Q: The starting design is an antibody Fv against a bacterial DUF488 family protein.

Target sequence: MMGTLYWKRIYDQVEPQDGFRILADRLWPRGITKEKAALGEWAKDIAPSSAIRQAYHREEMDYGHFSALYANELAENPAAPTFIKKIKTKLQTGNVTILYAVKEPEISHIPTLRAFIEKNIYNNAGQS

Starting heavy and light chains: VH: EVTLKESGPALVKPTQTLTLTCTFSGFSLKTSGMDVGWIRQPPGKALEWLANIILYDFKVYNPSLKNRLTISKDTSKNQVVLTMTNMDPVDTATYYCARIEKRAFDVWGQGTMVTVSS VL: DIQMTQSPSSLSASVGDRVTITCLASEDFDIEVAWYQQKPGKAPKLLIYANDTLESGVPSRFSGSGSGTDYTLTISSLQPEDFATYYCQQNYGLRFTFGGGTKVEIK

Backbone model:
Amino acid sequence: MMGTLYWKRIYDQVEPQDGFRILADRLWPRGITKEKAALGEWAKDIAPSSAIRQAYHREEMDYGHFSALYANELAENPAAPTFIKKIKTKLQTGNVTILYAVKEPEISHIPTLRAFIEKNIYNNAGQS
Amino acid sequence: EVTLKESGPALVKPTQTLTLTCTFSGFSLKTSGMDVGWIRQPPGKALEWLANIILYDFKVYNPSLKNRLTISKDTSKNQVVLTMTNMDPVDTATYYCARIEKRAFDVWGQGTMVTVSS
Amino acid sequence: DIQMTQSPSSLSASVGDRVTITCLASEDFDIEVAWYQQKPGKAPKLLIYANDTLESGVPSRFSGSGSGTDYTLTISSLQPEDFATYYCQQNYGLRFTFGGGTKVEIK
């Protein structure tokens, strides 16, 4: 039985059902220690590059461009195959939780990252 | 082999608008070579980045010049166009276009010298 | 915005010397730096991208390193053809700004 992939803020309480905990932000979140975060992995290389993140943060780039450019970064990211493989492996033995700091994930990198992970885990192997 | 070539006037009068065209030739232009930047270099001085046009037609301008610059591309002609308004003698420089790959300028044109004088 | 301070502005060295050129970023934003060589009357040539990745066809005596605020270009054994001006370039916020350049003169 495969485990479940969860998504939650790193500031939410750590729970046993979280399983393997992965932080998907490039910068360390303010106000939380590494001990309290209880991470299995800090996957900062999967997060958006500083180039596009800063352009979006400065409001020089709309969300549509940010989302599309981040999807392109993920498609070409050499760390992505290893990241996907680790999630698949950990799901065979328990749950995996993807963590983020942002209060409004809907307008962040999270929707793009979720689509990428779900495509590569659930719709792999020749499905269009 | 990808090549880029700048074209435009060699002489511009103060206050006029400069229009420069970067024309591409080579295999990769149709598939991956659509990201382009413009850079200038006054005689004897450092390189100065002007503008980029990248994937999804996203445009970035040097903040000190952004109200004077417009960048666009015409994929049917394999061209990128830079327009710079209100030219001044201090804008005298060699102007380069260059392809962007992996967030660096990997292929450069030979450059075109633009002189701004009365 | 990140400012890149390149040093030295010029240097003289002998054939065979190890040469190091430095670019300092005003802040640590996990940037990527590229390095270029420019000979008089020529367009710049890319040497290094992504801080430390050697561009195809560039001699292995060139190397890049750095993280945080300090970035370096090293020429391990200077050759006569390495007489040129070298530029760093950062890509933060998709603003591809250049350093001020370093002129390398060979004795």

How does it sit on the target?

A: The prediction does not place it with any confidence. All structures and binding effects here are computed rather than measured, and may be mistaken. Binder residues are marked heavy or light and numbered sequentially along each chain, not by an antibody scheme. Each variant is compared with the reference, the best design so far.

Q: Take light Gly93 to Thr, in CDR-L3, where the glycine has no contacts we can trust. Does this weaken or strengthen the binder's grip?

A: It strengthens the predicted grip, and this variant becomes the reference. The threonine rests against Gln54 and Ala55 on a target helix. Adding a side chain probably supplies contact surface, and may also restrain a loop that glycine leaves flexible.

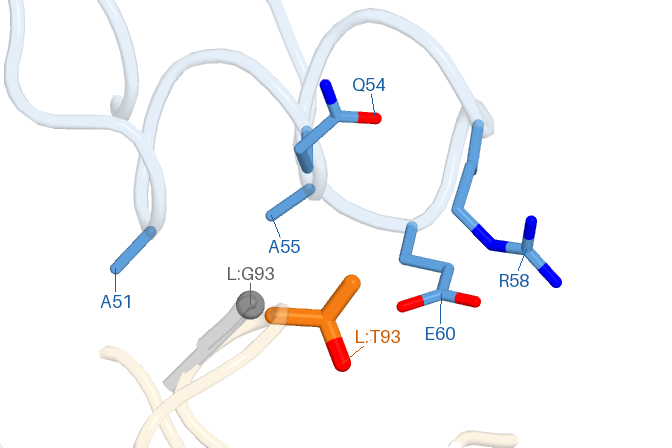
Light Gly93 to Thr near target Gln54 and Ala55, with the old residue gray, the new one orange and target residues blue. In every panel, a dashed line is a polar contact in that particular model; a bond that most other predictions lack is treated as absent in the text.

Q: Heavy Phe58, in CDR-H2, lies against target Met61 and His65. With heavy Phe58 to Tyr, would binding suffer?

A: Yes, predicted binding would suffer badly, and the binder can no longer be placed reliably. Tyrosine adds only a hydroxyl, so the site may lack room for that group or a partner to hydrogen-bond with it.

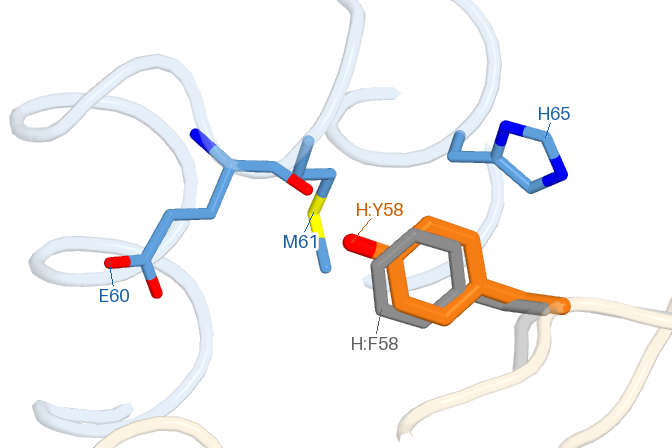
Heavy Phe58 to Tyr, with target Glu60, Met61 and His65.

Q: Heavy Arg103, in CDR-H3, hydrogen-bonds to target Ser49 and forms a salt bridge with target Glu73. Choose one label for heavy Arg103 to His: beneficial, detrimental or neutral.

A: Beneficial, by a large predicted margin, so the reference now carries both light Thr93 and heavy His103. The histidine only grazes target Ser49, Ala51 and Glu73. Elsewhere, light Phe29 gains a backbone hydrogen bond to target Gln54, light Leu94 meets target Ile52, and heavy Glu101 comes near target Glu76. The shorter side chain may let the light chain settle better, outweighing the lost salt bridge.

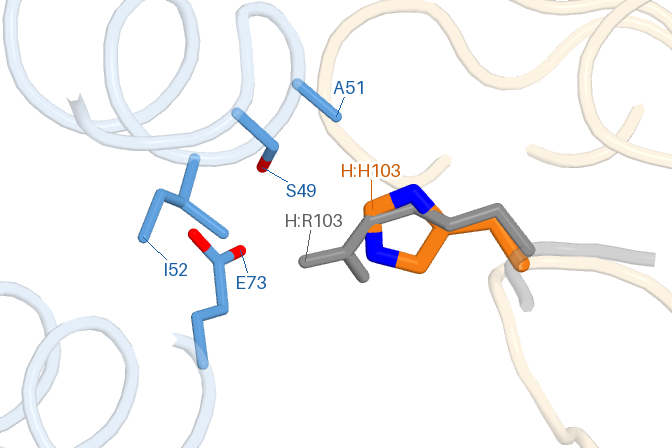
Heavy Arg103 to His, with target Ser49, Ala51, Ile52 and Glu73.

Q: Heavy Glu101, in CDR-H3, now sits near another negative charge, target Glu76. I need a binder at least as good as the reference. Does heavy Glu101 to Val clear that bar?

A: No, it is predicted to fall short. The valine makes no lasting contact with the target. Removing a repulsion ought to help, so the contacts do not explain this; perhaps the glutamate supports the shape of its loop.

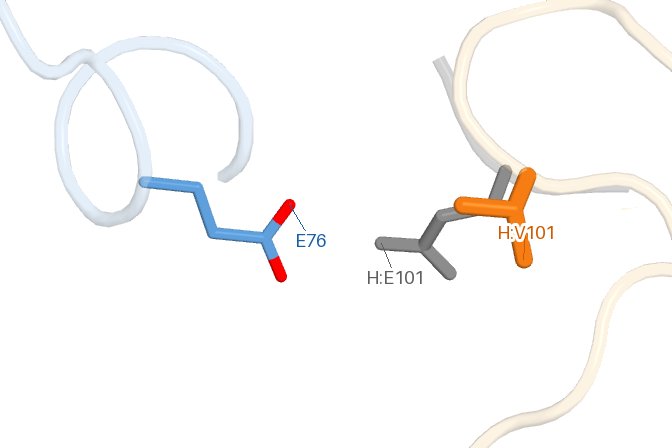
Heavy Glu101 to Val, with target Glu76.

Q: Its neighbor, heavy Lys102, has no consistent contact with the target. Is heavy Lys102 to Met expected to increase affinity?

A: No, a decrease is expected. The methionine does not engage the target either, while light Asp30 gains a salt bridge with target Arg53 and stops packing against target Ser50. The effect looks indirect, and its cause is unclear.

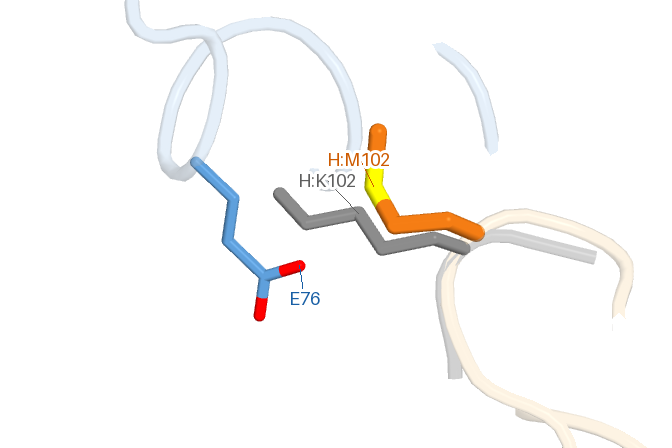
Heavy Lys102 to Met, with target Glu76.

Q: Return to the ring resting on target Met61 and His65. True or false: heavy Phe58 to Gln would cost some binding.

A: True, much of the predicted binding is lost, and no dependable arrangement of the complex emerges. Since tyrosine also fares poorly, this patch seems to prefer a wholly nonpolar partner.

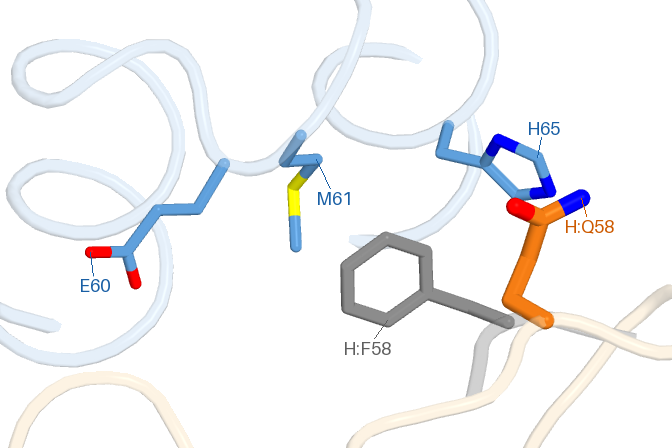
Heavy Phe58 to Gln, with target Glu60, Met61 and His65.

Q: Light Asp30, in CDR-L1, forms a salt bridge with target Arg26, and both touches and hydrogen-bonds to target Ser50. Does light Asp30 to Ser weaken or strengthen the grip?

A: It weakens the modelled grip sharply, leaving the binder's position uncertain. Serine can hydrogen-bond, but it is shorter and uncharged, which suggests that pairing with the target's arginine helps anchor this loop.

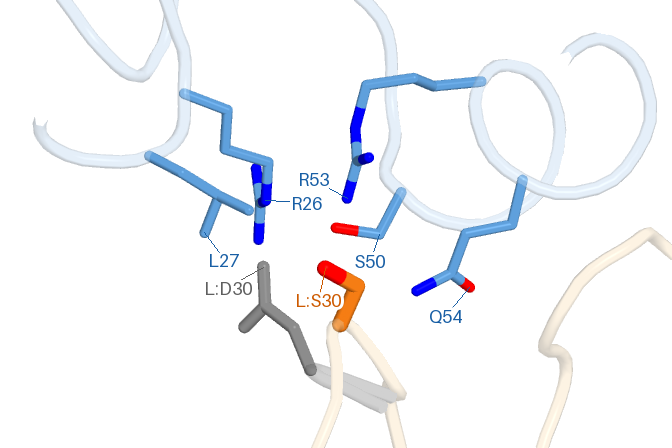
Light Asp30 to Ser, with target Arg26, Ser50 and Arg53.

Q: Next door, light Phe29 hydrogen-bonds to target Gln54 through its backbone. If light Phe29 to Ile were made, would binding suffer?

A: Yes, severely, according to the prediction. The isoleucine holds no stable contact, and light Asp30 loses its links to target Arg26 and Ser50. Light Tyr92 picks up contacts with target Ser50, Ala51 and Gln54, evidently without making up the difference. The phenylalanine ring probably shapes CDR-L1, so a side chain can matter even when only its backbone meets the target.

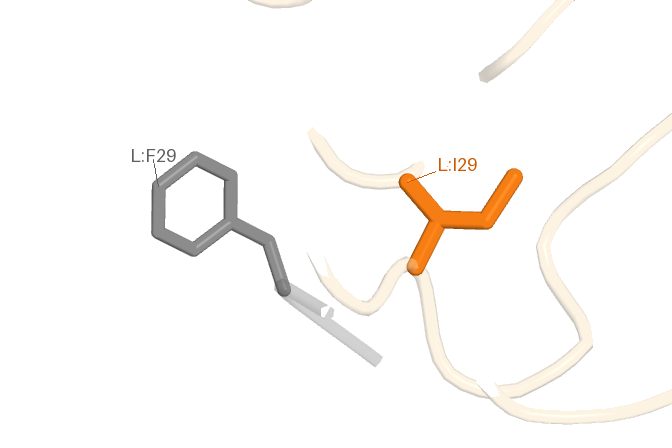
Light Phe29 to Ile, with no target residue near enough to be drawn.

Q: Heavy Tyr56, in CDR-H2, leans on target Ala68 and Leu69, and its backbone hydrogen-bonds to target His65. Is heavy Tyr56 to Leu beneficial, detrimental or neutral?

A: About neutral in the prediction, so the reference stays. Leucine keeps the backbone bond and packs against target His65. Heavy Leu55 shifts from target Asn72 to Ala68 and Leu69, and heavy Phe58 reaches target Glu60. The two leucines appear to share the job of covering this helical surface.

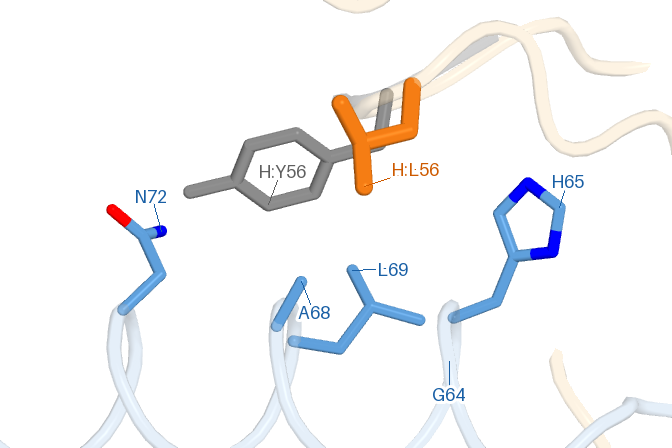
Heavy Tyr56 to Leu, with target His65, Ala68, Leu69 and Asn72.

Q: Light Asn91, in CDR-L3, just brushes target Ala51. Is the light Asn91 to Thr variant at least as good as the reference?

A: No, it is predicted to fall far short. Threonine brushes the same alanine, but light Phe29 loses its bond to target Gln54, and light Asp30 its bonds to target Arg26 and Ser50. Light Tyr92 gains contacts with target Ser50 and Ala51, and heavy Phe58 with target Glu60. The asparagine may help keep the light chain loops aligned.

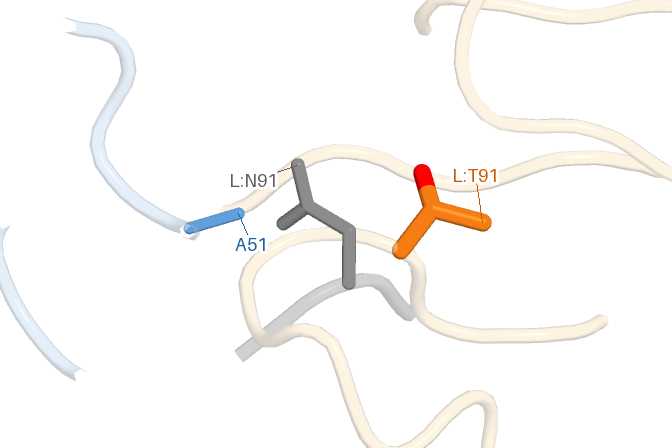
Light Asn91 to Thr, with target Ala51.

Q: Light Leu94, in CDR-L3, nestles against target Ala51 and Ile52. Is light Leu94 to Gln expected to raise affinity?

A: No, a large drop is expected, with no trustworthy placement of the binder. A polar amide probably gives up its bonds to water for little return against these two nonpolar side chains.

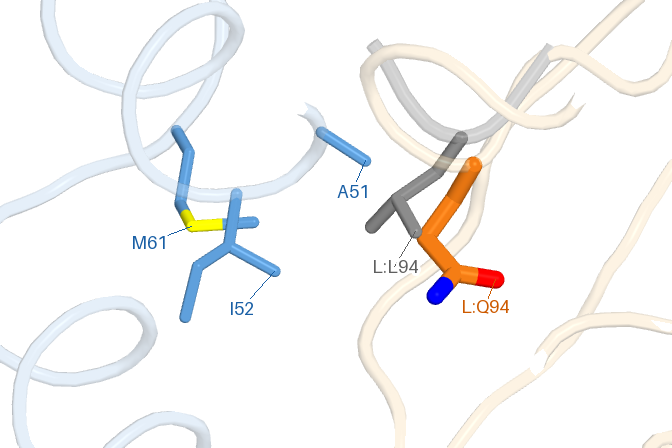
Light Leu94 to Gln, with target Ala51, Ile52 and Met61.

Q: Light Thr93 rests on target Gln54 and Ala55. True or false: light Thr93 to Ser would cost some binding.

A: False, predicted binding is roughly retained, and the reference keeps threonine. The serine's backbone hydrogen-bonds to target Gln54, and the residue also bonds to target Glu60 and the backbone of target Ala55. Heavy Phe58 gains contact with target Glu60 too. Polar bonds seem to compensate for the missing methyl group.

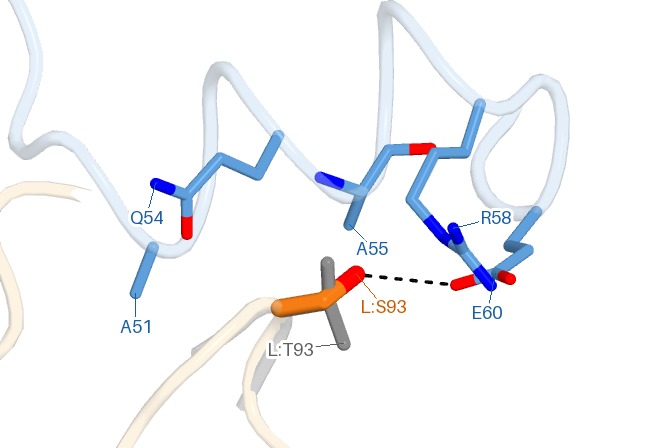
Light Thr93 to Ser, with target Gln54, Ala55 and Glu60.

Q: Heavy Tyr56 still covers target Ala68 and Leu69 and bonds to target His65. Does heavy Tyr56 to Ala weaken or strengthen the grip?

A: It greatly weakens the computed grip. Alanine keeps no steady hold on the target. Heavy Leu55 moves from target Asn72 to His65 and Leu69, and heavy Asp57 hydrogen-bonds to target His65. Given that leucine is tolerated, alanine is probably too small to reach the helix.

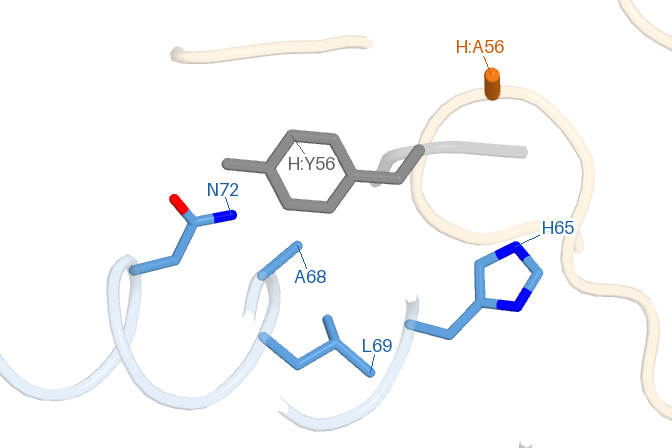
Heavy Tyr56 to Ala, with target His65, Ala68, Leu69 and Asn72.

Q: Light Tyr92, in CDR-L3, lies against target Gln54 and hydrogen-bonds to target Arg58. Would binding suffer with light Tyr92 to Asn?

A: Yes, a large loss is predicted. Asparagine hydrogen-bonds to target Gln54, but the packing and the bond to target Arg58 are gone. It likely lacks the breadth and reach that let tyrosine engage both.

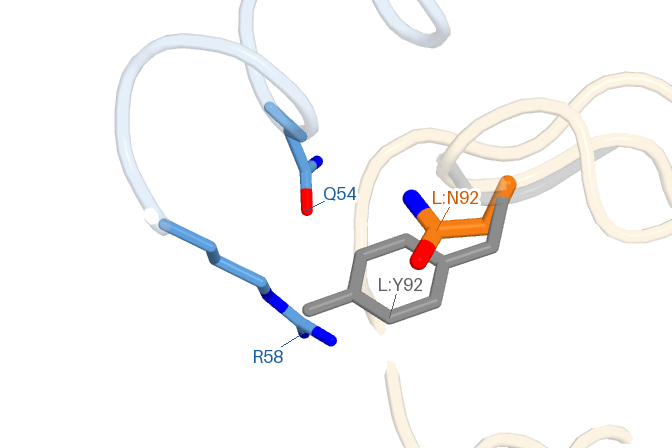
Light Tyr92 to Asn, with target Gln54 and Arg58.

Q: Heavy Tyr56 to Arg replaces the residue that meets target His65, Ala68 and Leu69. Which label fits: beneficial, detrimental or neutral?

A: Detrimental, and strongly so in the prediction. Arginine finds no stable partner, heavy Leu55 and Asp57 rearrange as they do with alanine, and light Leu94 loses target Ala51. Size alone seems insufficient, as a charged group is a poor match for this largely nonpolar patch.

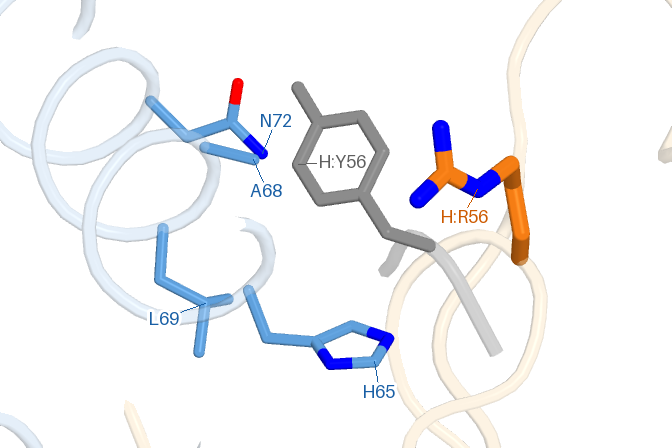
Heavy Tyr56 to Arg, with target His65, Ala68, Leu69 and Asn72.

Q: Light Leu94 sits on target Ala51 and Ile52. Does light Leu94 to Phe at least match the reference?

A: No, its predicted binding falls far below that bar. Phenylalanine keeps both contacts and adds target Met61, so the contacts alone do not explain the loss. The larger, rigid ring may fit less comfortably than leucine.

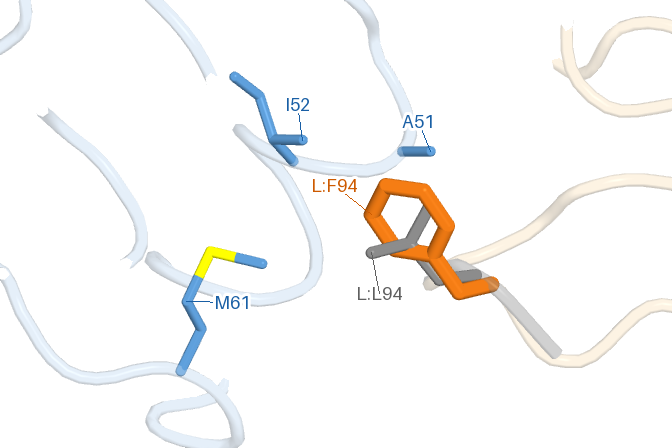
Light Leu94 to Phe, with target Ala51, Ile52 and Met61.

Q: Which design comes out best overall?

A: The one combining light Gly93 to Thr and heavy Arg103 to His. It is predicted to bind far better than the start, although confidence in its interface is only moderate.

Final heavy and light chains: VH: EVTLKESGPALVKPTQTLTLTCTFSGFSLKTSGMDVGWIRQPPGKALEWLANIILYDFKVYNPSLKNRLTISKDTSKNQVVLTMTNMDPVDTATYYCARIEKHAFDVWGQGTMVTVSS VL: DIQMTQSPSSLSASVGDRVTITCLASEDFDIEVAWYQQKPGKAPKLLIYANDTLESGVPSRFSGSGSGTDYTLTISSLQPEDFATYYCQQNYTLRFTFGGGTKVEIK

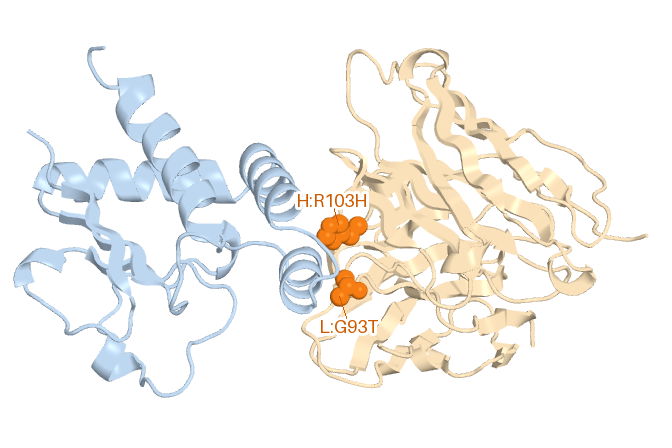
The whole final complex, with the target pale blue, the binder pale orange, and light Thr93 and heavy His103 as orange spheres.

Q: What does this target want from a binder?

A: The predictions favor nonpolar cover from CDR-H2 over target Met61, His65, Ala68 and Leu69. That means phenylalanine at heavy 58, rather than tyrosine or glutamine, and a bulky uncharged residue at heavy 56, where tyrosine or leucine serves but alanine and arginine do not.

Along the target helix from Ser50 to Arg58, they favor tyrosine at light 92, a small hydroxyl-bearing threonine or serine at light 93, and leucine at light 94 over either a polar amide or an aromatic ring. Light Asp30 should keep its negative charge for target Arg26. Light Arg95 also forms a salt bridge, with target Glu60, though it lies near the like-charged target Arg58 and no variant tests it.

At heavy 103, histidine is favored over arginine despite making less contact. The predictions also favor keeping light Phe29, light Asn91, heavy Glu101 and heavy Lys102, so avoid assuming that a side chain is free to change because it has little or no favorable contact with the target.